# Antibody Fv variants against a putative pterin-4-alpha-carbinolamine dehydratase

The target is a putative pterin-4-alpha-carbinolamine dehydratase from Pseudomonadota.

Target sequence (residues cited without a prefix): MIVDGLNIENEIPLWVLEGKTIQREFVFKNFKQAFEFMTLCAGYAEEIDHHPDWSNSWNKVSVSLSTHSAGALTKLDIQLAKAMDAFASQVSPN

Starting Fv (heavy chain H: and light chain L:, each numbered sequentially): VH: QITLKESGPTLVKPTQTLTLTCTFSGFSSTKLLPGVSWIRQPPGKALEWLALIWYNDTKNNNPSLKSRLTVTKDTSKNQVVLTMTNMDPVDTATYYCARDIGFIPGFYWGQGTLVTVSS VL: DIQMTQSPSSLSTSVGDRVTITCRASQGISKKLAWYQQKPGKAPKLLIYEATSLESGVASRFSGSGSGTDFTFTISSLQPEDVATYFCQQGLNNISTFGQGTKLEIK

Folding the sequences together gives this model.
């Protein structure tokens, strides 16, 4: 799938395409790590004015990204997904 | 929305220690700063990466300068501090701080501050 | 230590011309490469990240290509406001190095 000239499978291979959304579940060691991850992501989401649809249950964070105003995926969804992957690696490096 | 601003002395004498502060604004809703890199650029010359500090105090320093560099942060003040010892006239440069999220998308830079090392 | 060799070091051309700048890494860096524009007295401005991705708000005449060791930056039709110095940056393994820059001028 190509979004704004980007091949999603190559750019964000850990994310699953579901219709007009991309989704990933992050699993951490404990709630503290899950919350640190969400805190880092929230800061970036505010910076780029693009926010996830997400939930947290103990050590898990379920994330769904889409661009509602476009009615489709955009470059911003890919950008946020990449940042979330990077933040997850920083919070749980292994 | 996020902005970074470097502050500190503009003139330092040889052998002295330079201390620069990078202050973030526009990120008031979070208590965890993302990664911050320090970079310098001598007048008319290429950029040189100096150091990186992550939210959890994990650090990387430029290997050629590592004995001279200390990077720390104060999350409550939204600040990152660079200390560089034994300054020499060749260290005259504009010093930048930049937000770094593992090089994705890239660095987002402050305005820079010129530091002159001279007698 | 990954060295970035950028060419040319300077370039003078006309408005409307196609501009091509290259960077070569001393070892493979996958797509961990960014391109910046820097005007005198200003901080670098990010144009291209991950070798090929255009930063938000950047004009479509700017593009990047390449992977591994050989990377190319292109301005499809040079505009007067594009007079600046352009740098590549590699960021493999959270250590960065920069190309020496290409000074772009208009004839």
């Amino acid at each position: 799938m190509i979004v704004d000239g980007l091949n999603i499978e190559n750019e964000i291979p850990l994310w699953v395409l579901e219709g007009k959304t991309i989704q990933r579940e992050f699993v951490f060691k404990n709630f503290k790590q899950a919350f640190e991850f969400m805190t880092l992501c929230a800061g970036y989401a505010e910076e780029i004015d693009h926010h996830p649809d997400w939930s947290n249950s103990w050590n898990k964070v379920s994330v769904s990204l889409s661009t509602h105003s476009a009615g489709a995926l955009t470059k911003l969804d890919i950008q946020l997904a990449k940042a979330m992957d990077a933040f997850a690696s920083q919070v749980s490096p292994n | 929305q996020i902005t970074l601003k470097e502050s500190g002395p503009t003139l330092v004498k040889p052998t002295q220690t330079l201390t620069l502060t990078c202050t973030f604004s526009g990120f008031s809703s979070t208590k965890l700063l993302p990664g911050v890199s320090w970079i310098r650029q001598p007048p008319g010359k290429a950029l040189e990466w100096l150091a990186l500090i992550w939210y959890n105090d994990t650090k990387n320093n430029n290997p050629s300068l590592k004995s001279r560099l200390t990077v720390t942060k104060d999350t409550s003040k939204n600040q990152v501090v660079l200390t560089m010892t034994n300054m020499d006239p060749v260290d005259t440069a504009t010093y930048y701080c930049a937000r770094d999220i593992g090089f994705i998308p890239g660095f987002y830079w402050g305005q820079g501050t010129l530091v002159t090392v001279s007698s | 230590d990954i060295q970035m060799t950028q060419s040319p070091s300077s370039l003078s051309t006309s408005v409307g011309d196609r501009v091509t700048i290259t960077c070569r890494a001393s070892q493979g860096i996958s797509k961990k490469l960014a391109w910046y524009q820097q005007k005198p007295g200003k901080a670098p401005k990010l144009l291209i990240y991950e070798a090929t991705s255009l930063e938000s708000g950047v004009a479509s005449r700017f593009s990047g290509s390449g992977s591994g060791t050989d990377f190319t930056f292109t301005i499809s039709s040079l505009q007067p406001e594009d007079v600046a110095t352009y740098f590549c940056q590699q960021g493999l393994n959270n250590i960065s190095t920069f190309g020496q820059g290409t000074k772009l001028e208009i004839k």

All structures and binding effects here come from computation, not experiment.

## 1. H:L32Y and H:G35N

In CDR-H1, H:L32 rests against target T39 and L40, while H:G35 has no stable contact. Enlarging both is predicted to weaken binding, so the starting Fv remains the parent sequence. No reliable pose emerges to show which change is responsible.

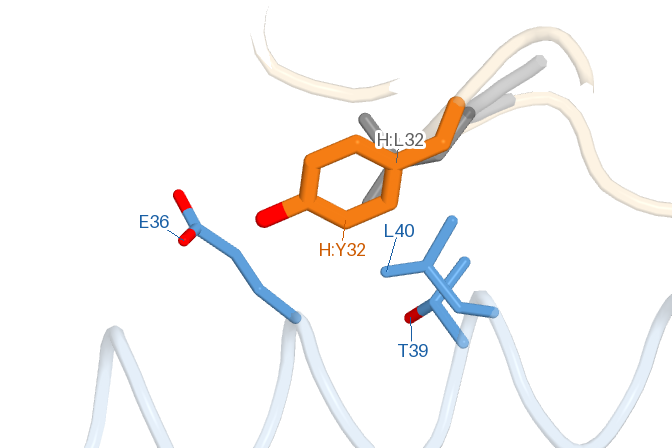
H:L32Y is overlaid on the parent pose near E36, T39 and L40, with the old side chain gray, the new one orange and target residues blue. These views use one predicted model apiece and draw its polar contacts as dashes; the description keeps to bonds found in a majority of the models.

## 2. H:L32Y, H:G35N and H:I101L

The same pair is joined by a change at H:I101, which lies against Y44 and F87 from CDR-H3. This candidate comes out behind in the prediction. Its binding geometry is uncertain, and leucine evidently does not rescue the pair.

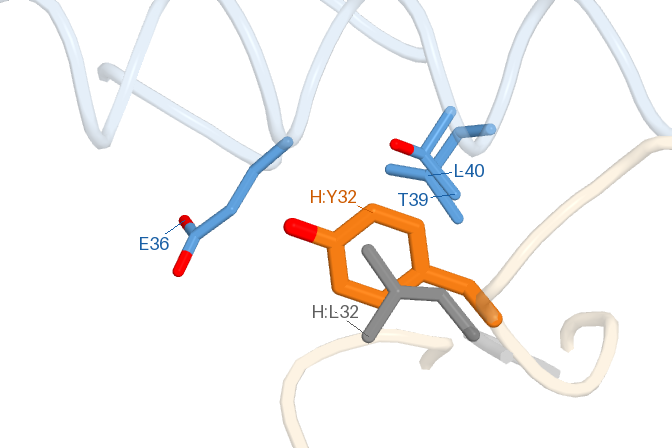
H:L32Y is superimposed on the parent pose beside target E36, T39 and L40.

## 3. H:T30I, H:Y55N and H:I101M

H:T30 grazes T39, H:Y55 in CDR-H2 covers L40, Q90 and V91, and H:I101 meets Y44 and F87. The result is a predicted loss, with no dependable pose. Asparagine may be too small and polar to cover the tyrosine's patch, though the other changes could contribute.

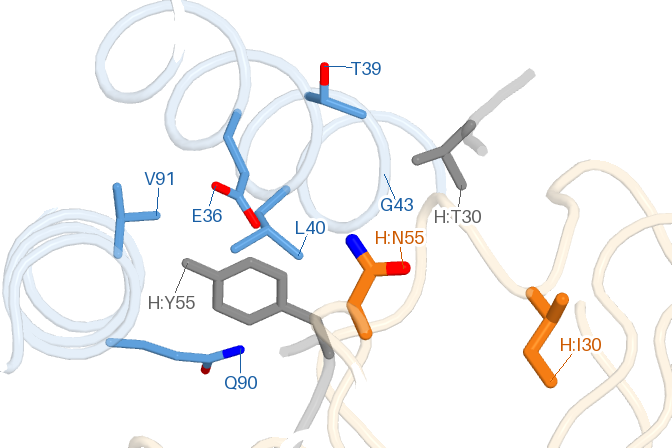
H:Y55N and H:T30I appear with target T39, L40, Q90 and V91.

## 4. H:R99E, H:I101L and L:Y49W

In CDR-H3, H:R99 forms a salt bridge with E47 and H:I101 touches Y44 and F87; framework residue L:Y49 brushes K75 and Q79. The combination is predicted to be damaging. Its contacts are unresolved, but turning the partner of E47 into another acid plausibly replaces attraction with repulsion.

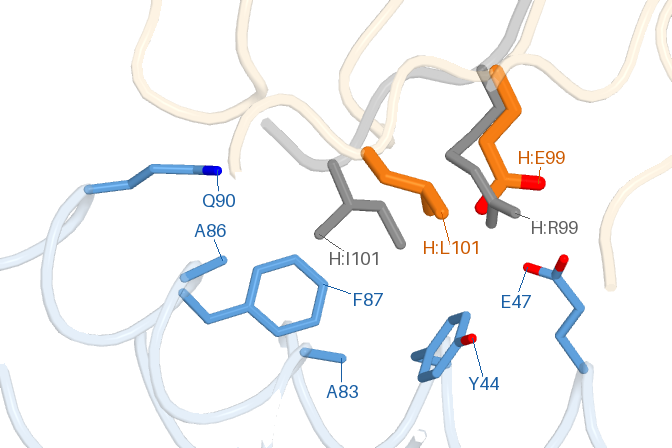
H:I101L and H:R99E are placed on the parent pose near target Y44, E47 and F87.

## 5. H:F27Y, H:S29E and H:Y55F

H:F27, against G43, gains a hydroxyl, while H:Y55, against L40, Q90 and V91, loses one. H:S29, with no lasting contact, becomes acidic. Binding is predicted to weaken. Without a trustworthy pose, the cause stays open.

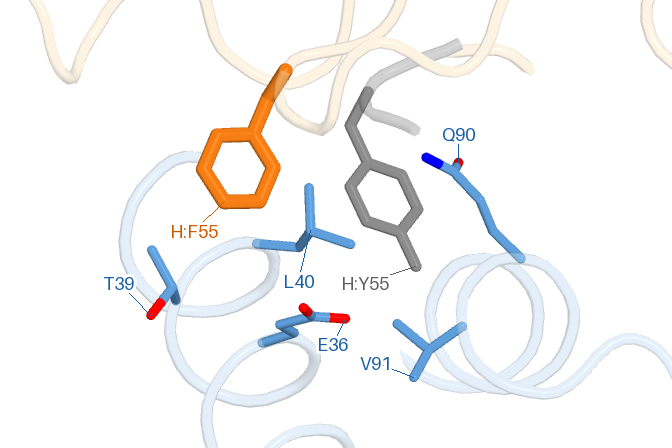
H:Y55F is shown among target E36, L40, Q90 and V91.

## 6. H:K31R and H:L32Y

H:K31 has no steady partner and keeps its charge, while its neighbour H:L32, on T39 and L40, becomes aromatic. The candidate falls behind in the prediction. No well-defined complex is available to explain why.

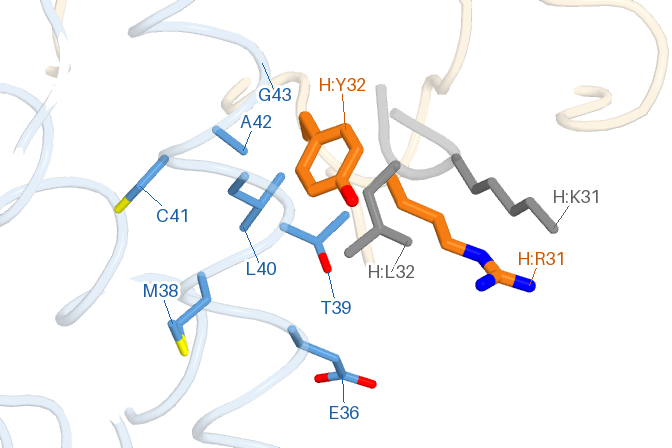
H:L32Y and H:K31R are overlaid on the parent pose near target E36, T39, L40 and G43.

## 7. H:I101P, H:I104L and H:Y108F

Within CDR-H3, H:I101 contacts Y44 and F87, H:I104 leans on K82, and H:Y108 just reaches E47. Together the changes give a predicted loss. The pose is uncertain, although proline could distort the loop by restricting its backbone and removing an amide hydrogen.

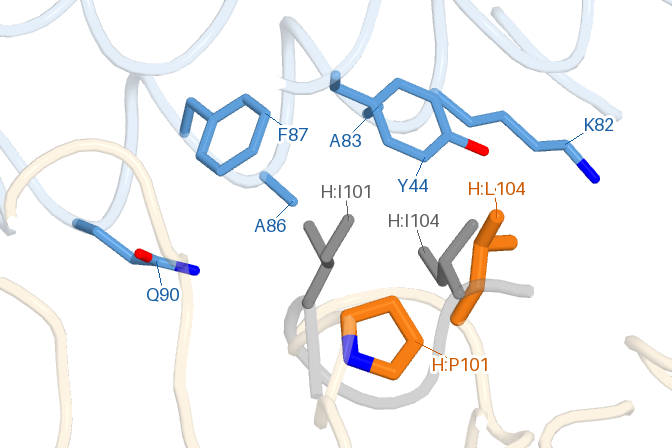
H:I101P and H:I104L are set on the parent pose beside target Y44, K82 and F87.

## 8. H:I101L, H:F107D and L:G91S

H:I101 sits against Y44 and F87, whereas H:F107 in CDR-H3 and L:G91 in CDR-L3 make no consistent target contact. The modelled interface improves greatly, and this candidate becomes the parent sequence.

H:L101 keeps both aromatic partners and adds a backbone hydrogen bond to Q90. Elsewhere, H:F103 settles against Y44 and K82, H:Y55 hydrogen-bonds to E36, and L:E50 no longer lies near the like-charged E11. The contacts of H:F27 with G43 and H:I104 with K82 disappear.

L:S91 stays out of contact, and H:D107 approaches E47, an ordinarily unfavorable pairing of acids. The gain may therefore reflect a reseating of CDR-H3, for which no single change can take credit.

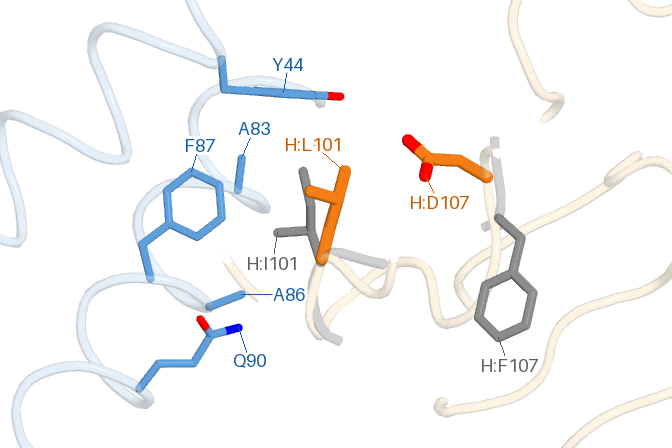
H:I101L and H:F107D appear with target Y44, F87 and Q90.

## 9. H:L101D and L:L54Y

H:L101 engages Y44, F87 and Q90, and L:L54 in CDR-L2 makes a backbone hydrogen bond to K75. A large predicted loss follows, without a credible pose. Burying aspartate against aromatic rings is probably costly, though the light-chain change is not tested separately.

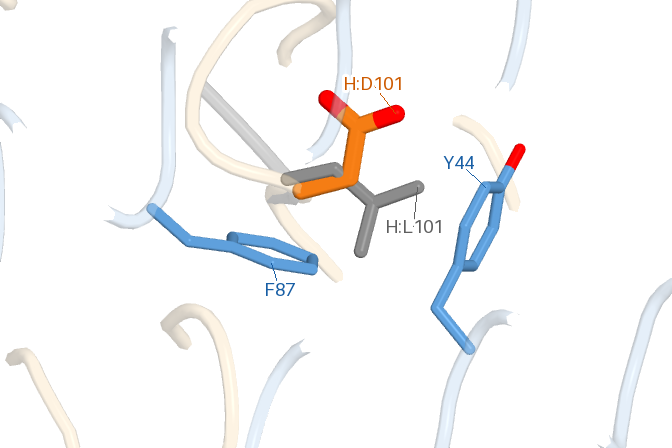
H:L101D is superimposed on the parent pose next to target Y44 and F87.

## 10. H:W54Y and H:R99Y

H:W54 in CDR-H2 lies against Q90, and H:R99 pairs with E47. Tyrosine at both positions is predicted to be severely damaging. New contacts cannot be assigned, but it offers neither arginine's charge nor tryptophan's broad surface, and either could matter.

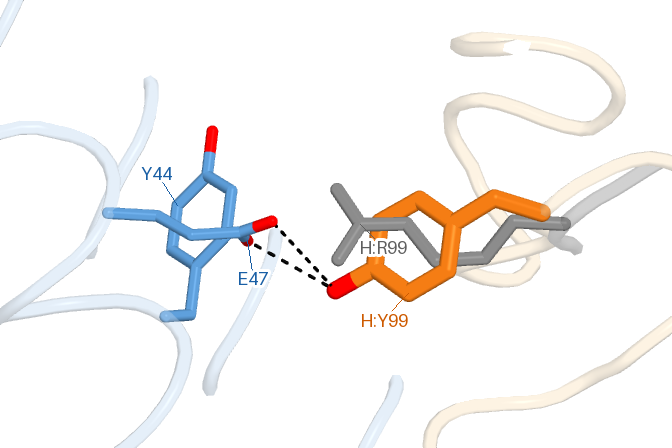
H:R99Y is shown beside target Y44 and E47.

## 11. H:P34M and L:S53W

In the parent sequence, H:P34 in CDR-H1 touches L40 and F87, and L:S53 in CDR-L2 hydrogen-bonds to K82. The candidate comes out behind in the prediction.

H:M34 retains the proline's partners and adds Q90. L:W53 spreads across L6, E11, K75, I78, Q79 and K82, hydrogen-bonding to E11 instead of K82, while framework residue H:I2 loses contact with E47. The wider contact may not repay the loss of proline's rigidity or serine's hydrogen bond.

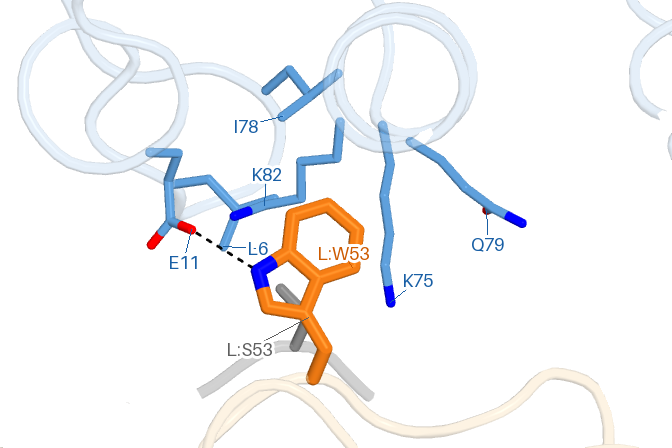
L:S53W appears among target L6, E11, K75, I78, Q79 and K82.

## 12. H:N56S and H:R99T

H:N56 in CDR-H2 hydrogen-bonds to the backbone of Q90, while H:R99 bridges to E47. Shortening both is predicted to weaken binding sharply. The pose is unresolved, but threonine cannot form the salt bridge, and serine may fall short of Q90.

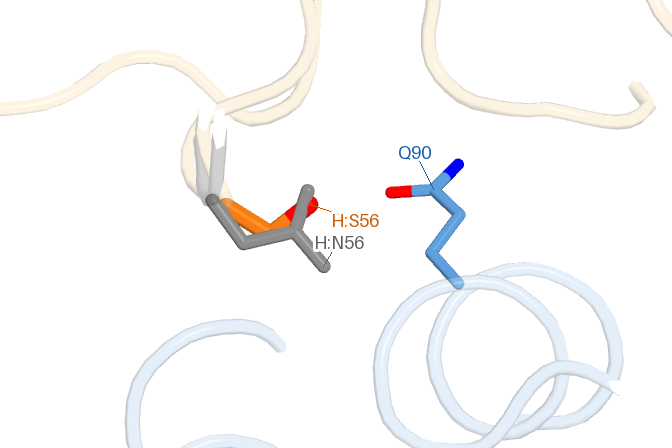
H:N56S is placed on the parent pose near target Q90.

## 13. H:L32Y and H:N60F

H:L32 still rests on T39 and L40, and H:N60 in CDR-H2 has no regular target contact. This pair is predicted to be advantageous, and both changes enter the parent sequence.

H:Y32 keeps those partners and extends to E36, while H:F60 remains off the target. H:T30 loses contact with T39, and H:P34 with L40 and F87. Tyrosine's longer reach may help, but it also occurs in the predicted losses of candidates 1, 2 and 6. Its value may depend on the surrounding sequence, or H:N60F may contribute indirectly.

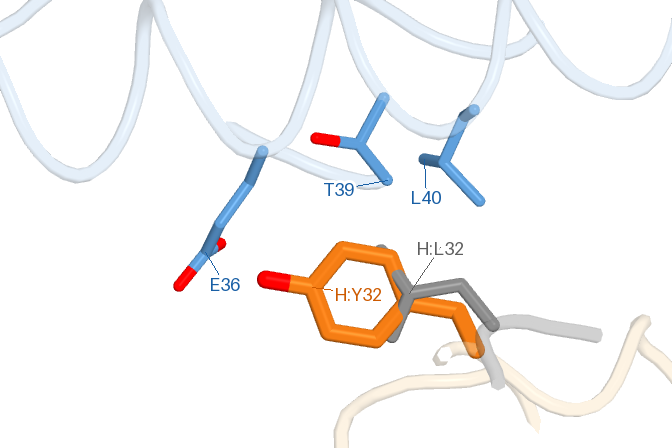
H:L32Y is shown with target E36, T39 and L40.

## 14. H:W54S and H:Y55L

H:W54 contacts Q90, while H:Y55 covers E36, L40, Q90 and V91 and hydrogen-bonds to E36. The modelled interface deteriorates markedly.

H:S54 has no stable contact. H:L55 keeps L40 and Q90, with a backbone hydrogen bond to the latter, but gives up E36 and V91. H:L101 also loses F87, H:F103 loses Q79, and L:E50 again approaches E11. These distant effects suggest that the aromatic pair helps position the whole Fv.

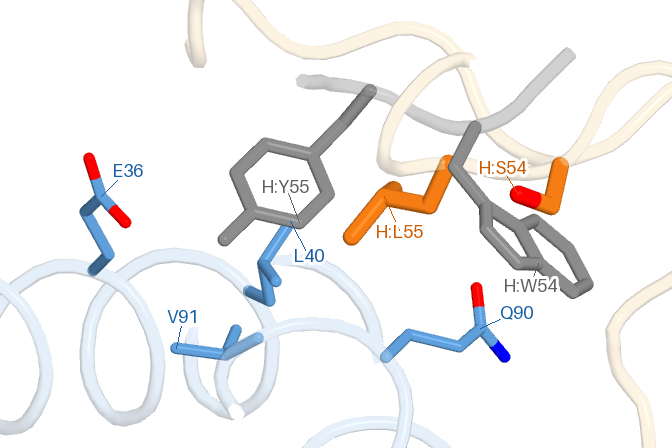
H:Y55L and H:W54S appear beside target E36, L40, Q90 and V91.

## 15. H:R99K, H:L101F and H:Y108W

H:R99 pairs with E47, which H:Y108 only skims, and H:L101 engages Y44, F87 and Q90. The candidate comes out far behind in the prediction.

H:K99 preserves the salt bridge. H:F101 touches Y44, E47 and F87 but lacks the backbone hydrogen bond to Q90, and H:W108 finds no steady partner. H:I2 separates from E47, and H:Y32 from E36 and L40. The larger rings may displace the binder, or lysine may hold E47 in a less suitable geometry.

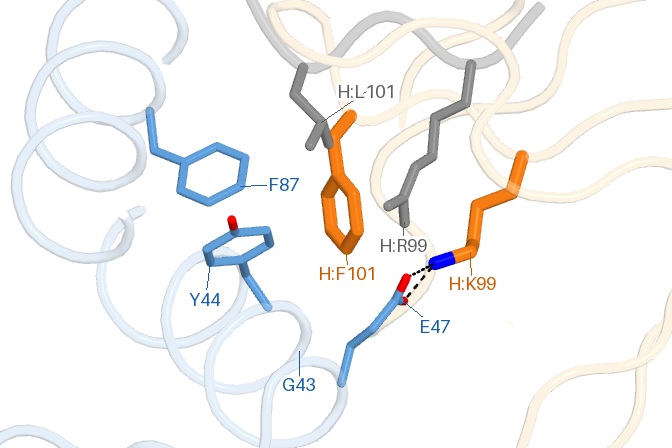
H:L101F and H:R99K are shown with target G43, Y44, E47 and F87.

## 16. H:L101W, H:F103Q and L:E50S

H:L101 lies on Y44 and F87, and H:F103 nestles among Y44, Q79, K82, A83 and A86. L:E50 in CDR-L2 forms a salt bridge with K82. The predicted loss is large, and no convincing pose results. Crowding at H:101, lost aromatic packing and a missing charge pair are all plausible causes.

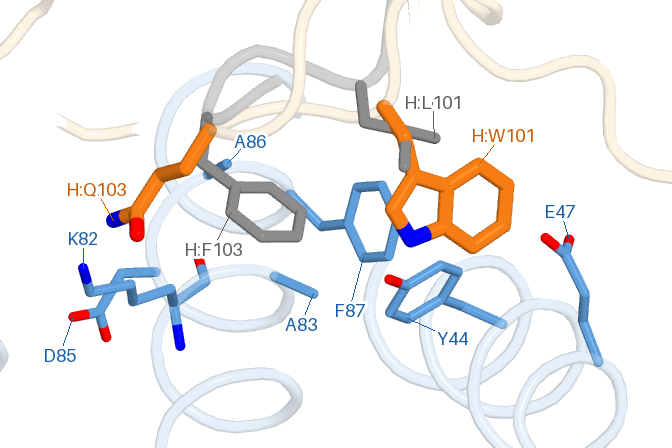
H:F103Q and H:L101W are overlaid on the parent pose near target Y44, K82, A83, A86 and F87.

## 17. H:W54N, H:Y55K and H:L101I

H:W54 and H:Y55 together cover E36, L40, Q90 and V91, while H:L101, on Y44 and F87, reverts to isoleucine. These changes are predicted to be highly damaging. The geometry is undetermined, but losing both CDR-H2 rings is a likely contributor, as in candidate 14.

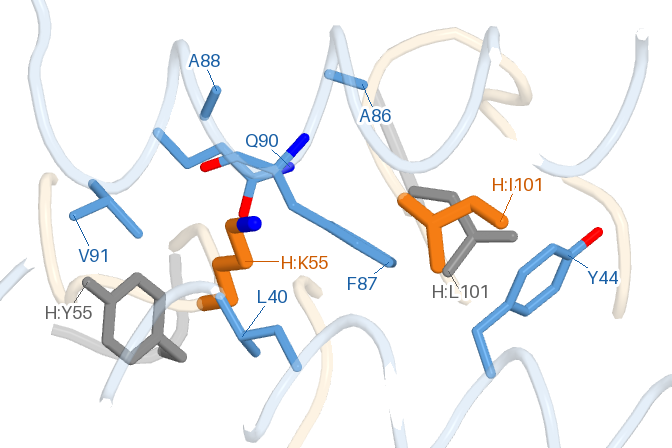
H:Y55K and H:L101I are set on the parent pose among target L40, Y44, F87, Q90 and V91.

## 18. H:W54K and H:N56D

Charged residues replace H:W54, which lies against Q90, and H:N56, which hydrogen-bonds to its backbone. Binding is predicted to weaken greatly, with no reliable pose. Lysine lacks the flat ring and aspartate lacks the side-chain hydrogen-bond donor, so the hold on Q90 may suffer.

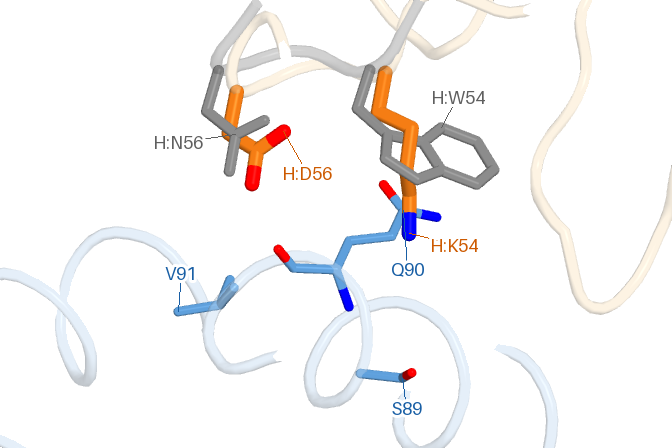
H:W54K and H:N56D are superimposed on the parent pose near target S89, Q90 and V91.

## Overall design and target preferences

Candidate 13 ranks highest, far ahead of the starting Fv in the prediction. It carries H:L32Y, H:N60F, H:I101L, H:F107D and L:G91S.

Final sequence: VH: QITLKESGPTLVKPTQTLTLTCTFSGFSSTKYLPGVSWIRQPPGKALEWLALIWYNDTKFNNPSLKSRLTVTKDTSKNQVVLTMTNMDPVDTATYYCARDLGFIPGDYWGQGTLVTVSS VL: DIQMTQSPSSLSTSVGDRVTITCRASQGISKKLAWYQQKPGKAPKLLIYEATSLESGVASRFSGSGSGTDFTFTISSLQPEDVATYFCQQSLNNISTFGQGTKLEIK

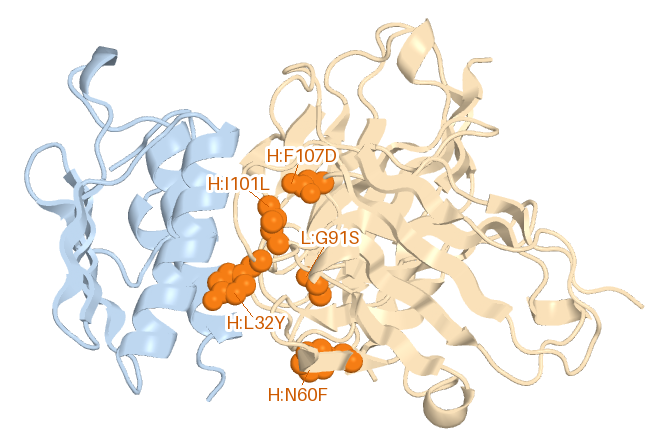
The final complex shows the target in pale blue and the binder in pale orange, with side chains that differ from the start as orange spheres.

On this largely helical site, the predictions favor a hydrophobic centre supplied by CDR-H3: leucine at H:101 against Y44 and F87, and phenylalanine at H:103 between Y44 and the helix bearing K82, A83 and A86. Beside it they favor aromatics, with H:W54 on Q90, H:Y55 spanning E36, L40, Q90 and V91, and, in this background, H:Y32 on E36, T39 and L40.

Around that centre, the favored design pairs H:R99 with E47, L:K31 with E11 and L:E50 with K82. Small polar residues add hydrogen bonds, from H:N56 to the Q90 backbone, L:T52 to E11 and L:S53 to K82, and L:L54 makes a backbone hydrogen bond to K75.

Every candidate combines changes, so preferences at single positions remain inferences, and contacts do not explain the roles of H:F60, H:D107 or L:S91. The predictions favor keeping each advantageous set together. They argue against charge, proline or large rings at H:101, against removing the positive charge at H:99 or the aromatics at H:54 and H:55, and against adding bulk merely to touch more of the target.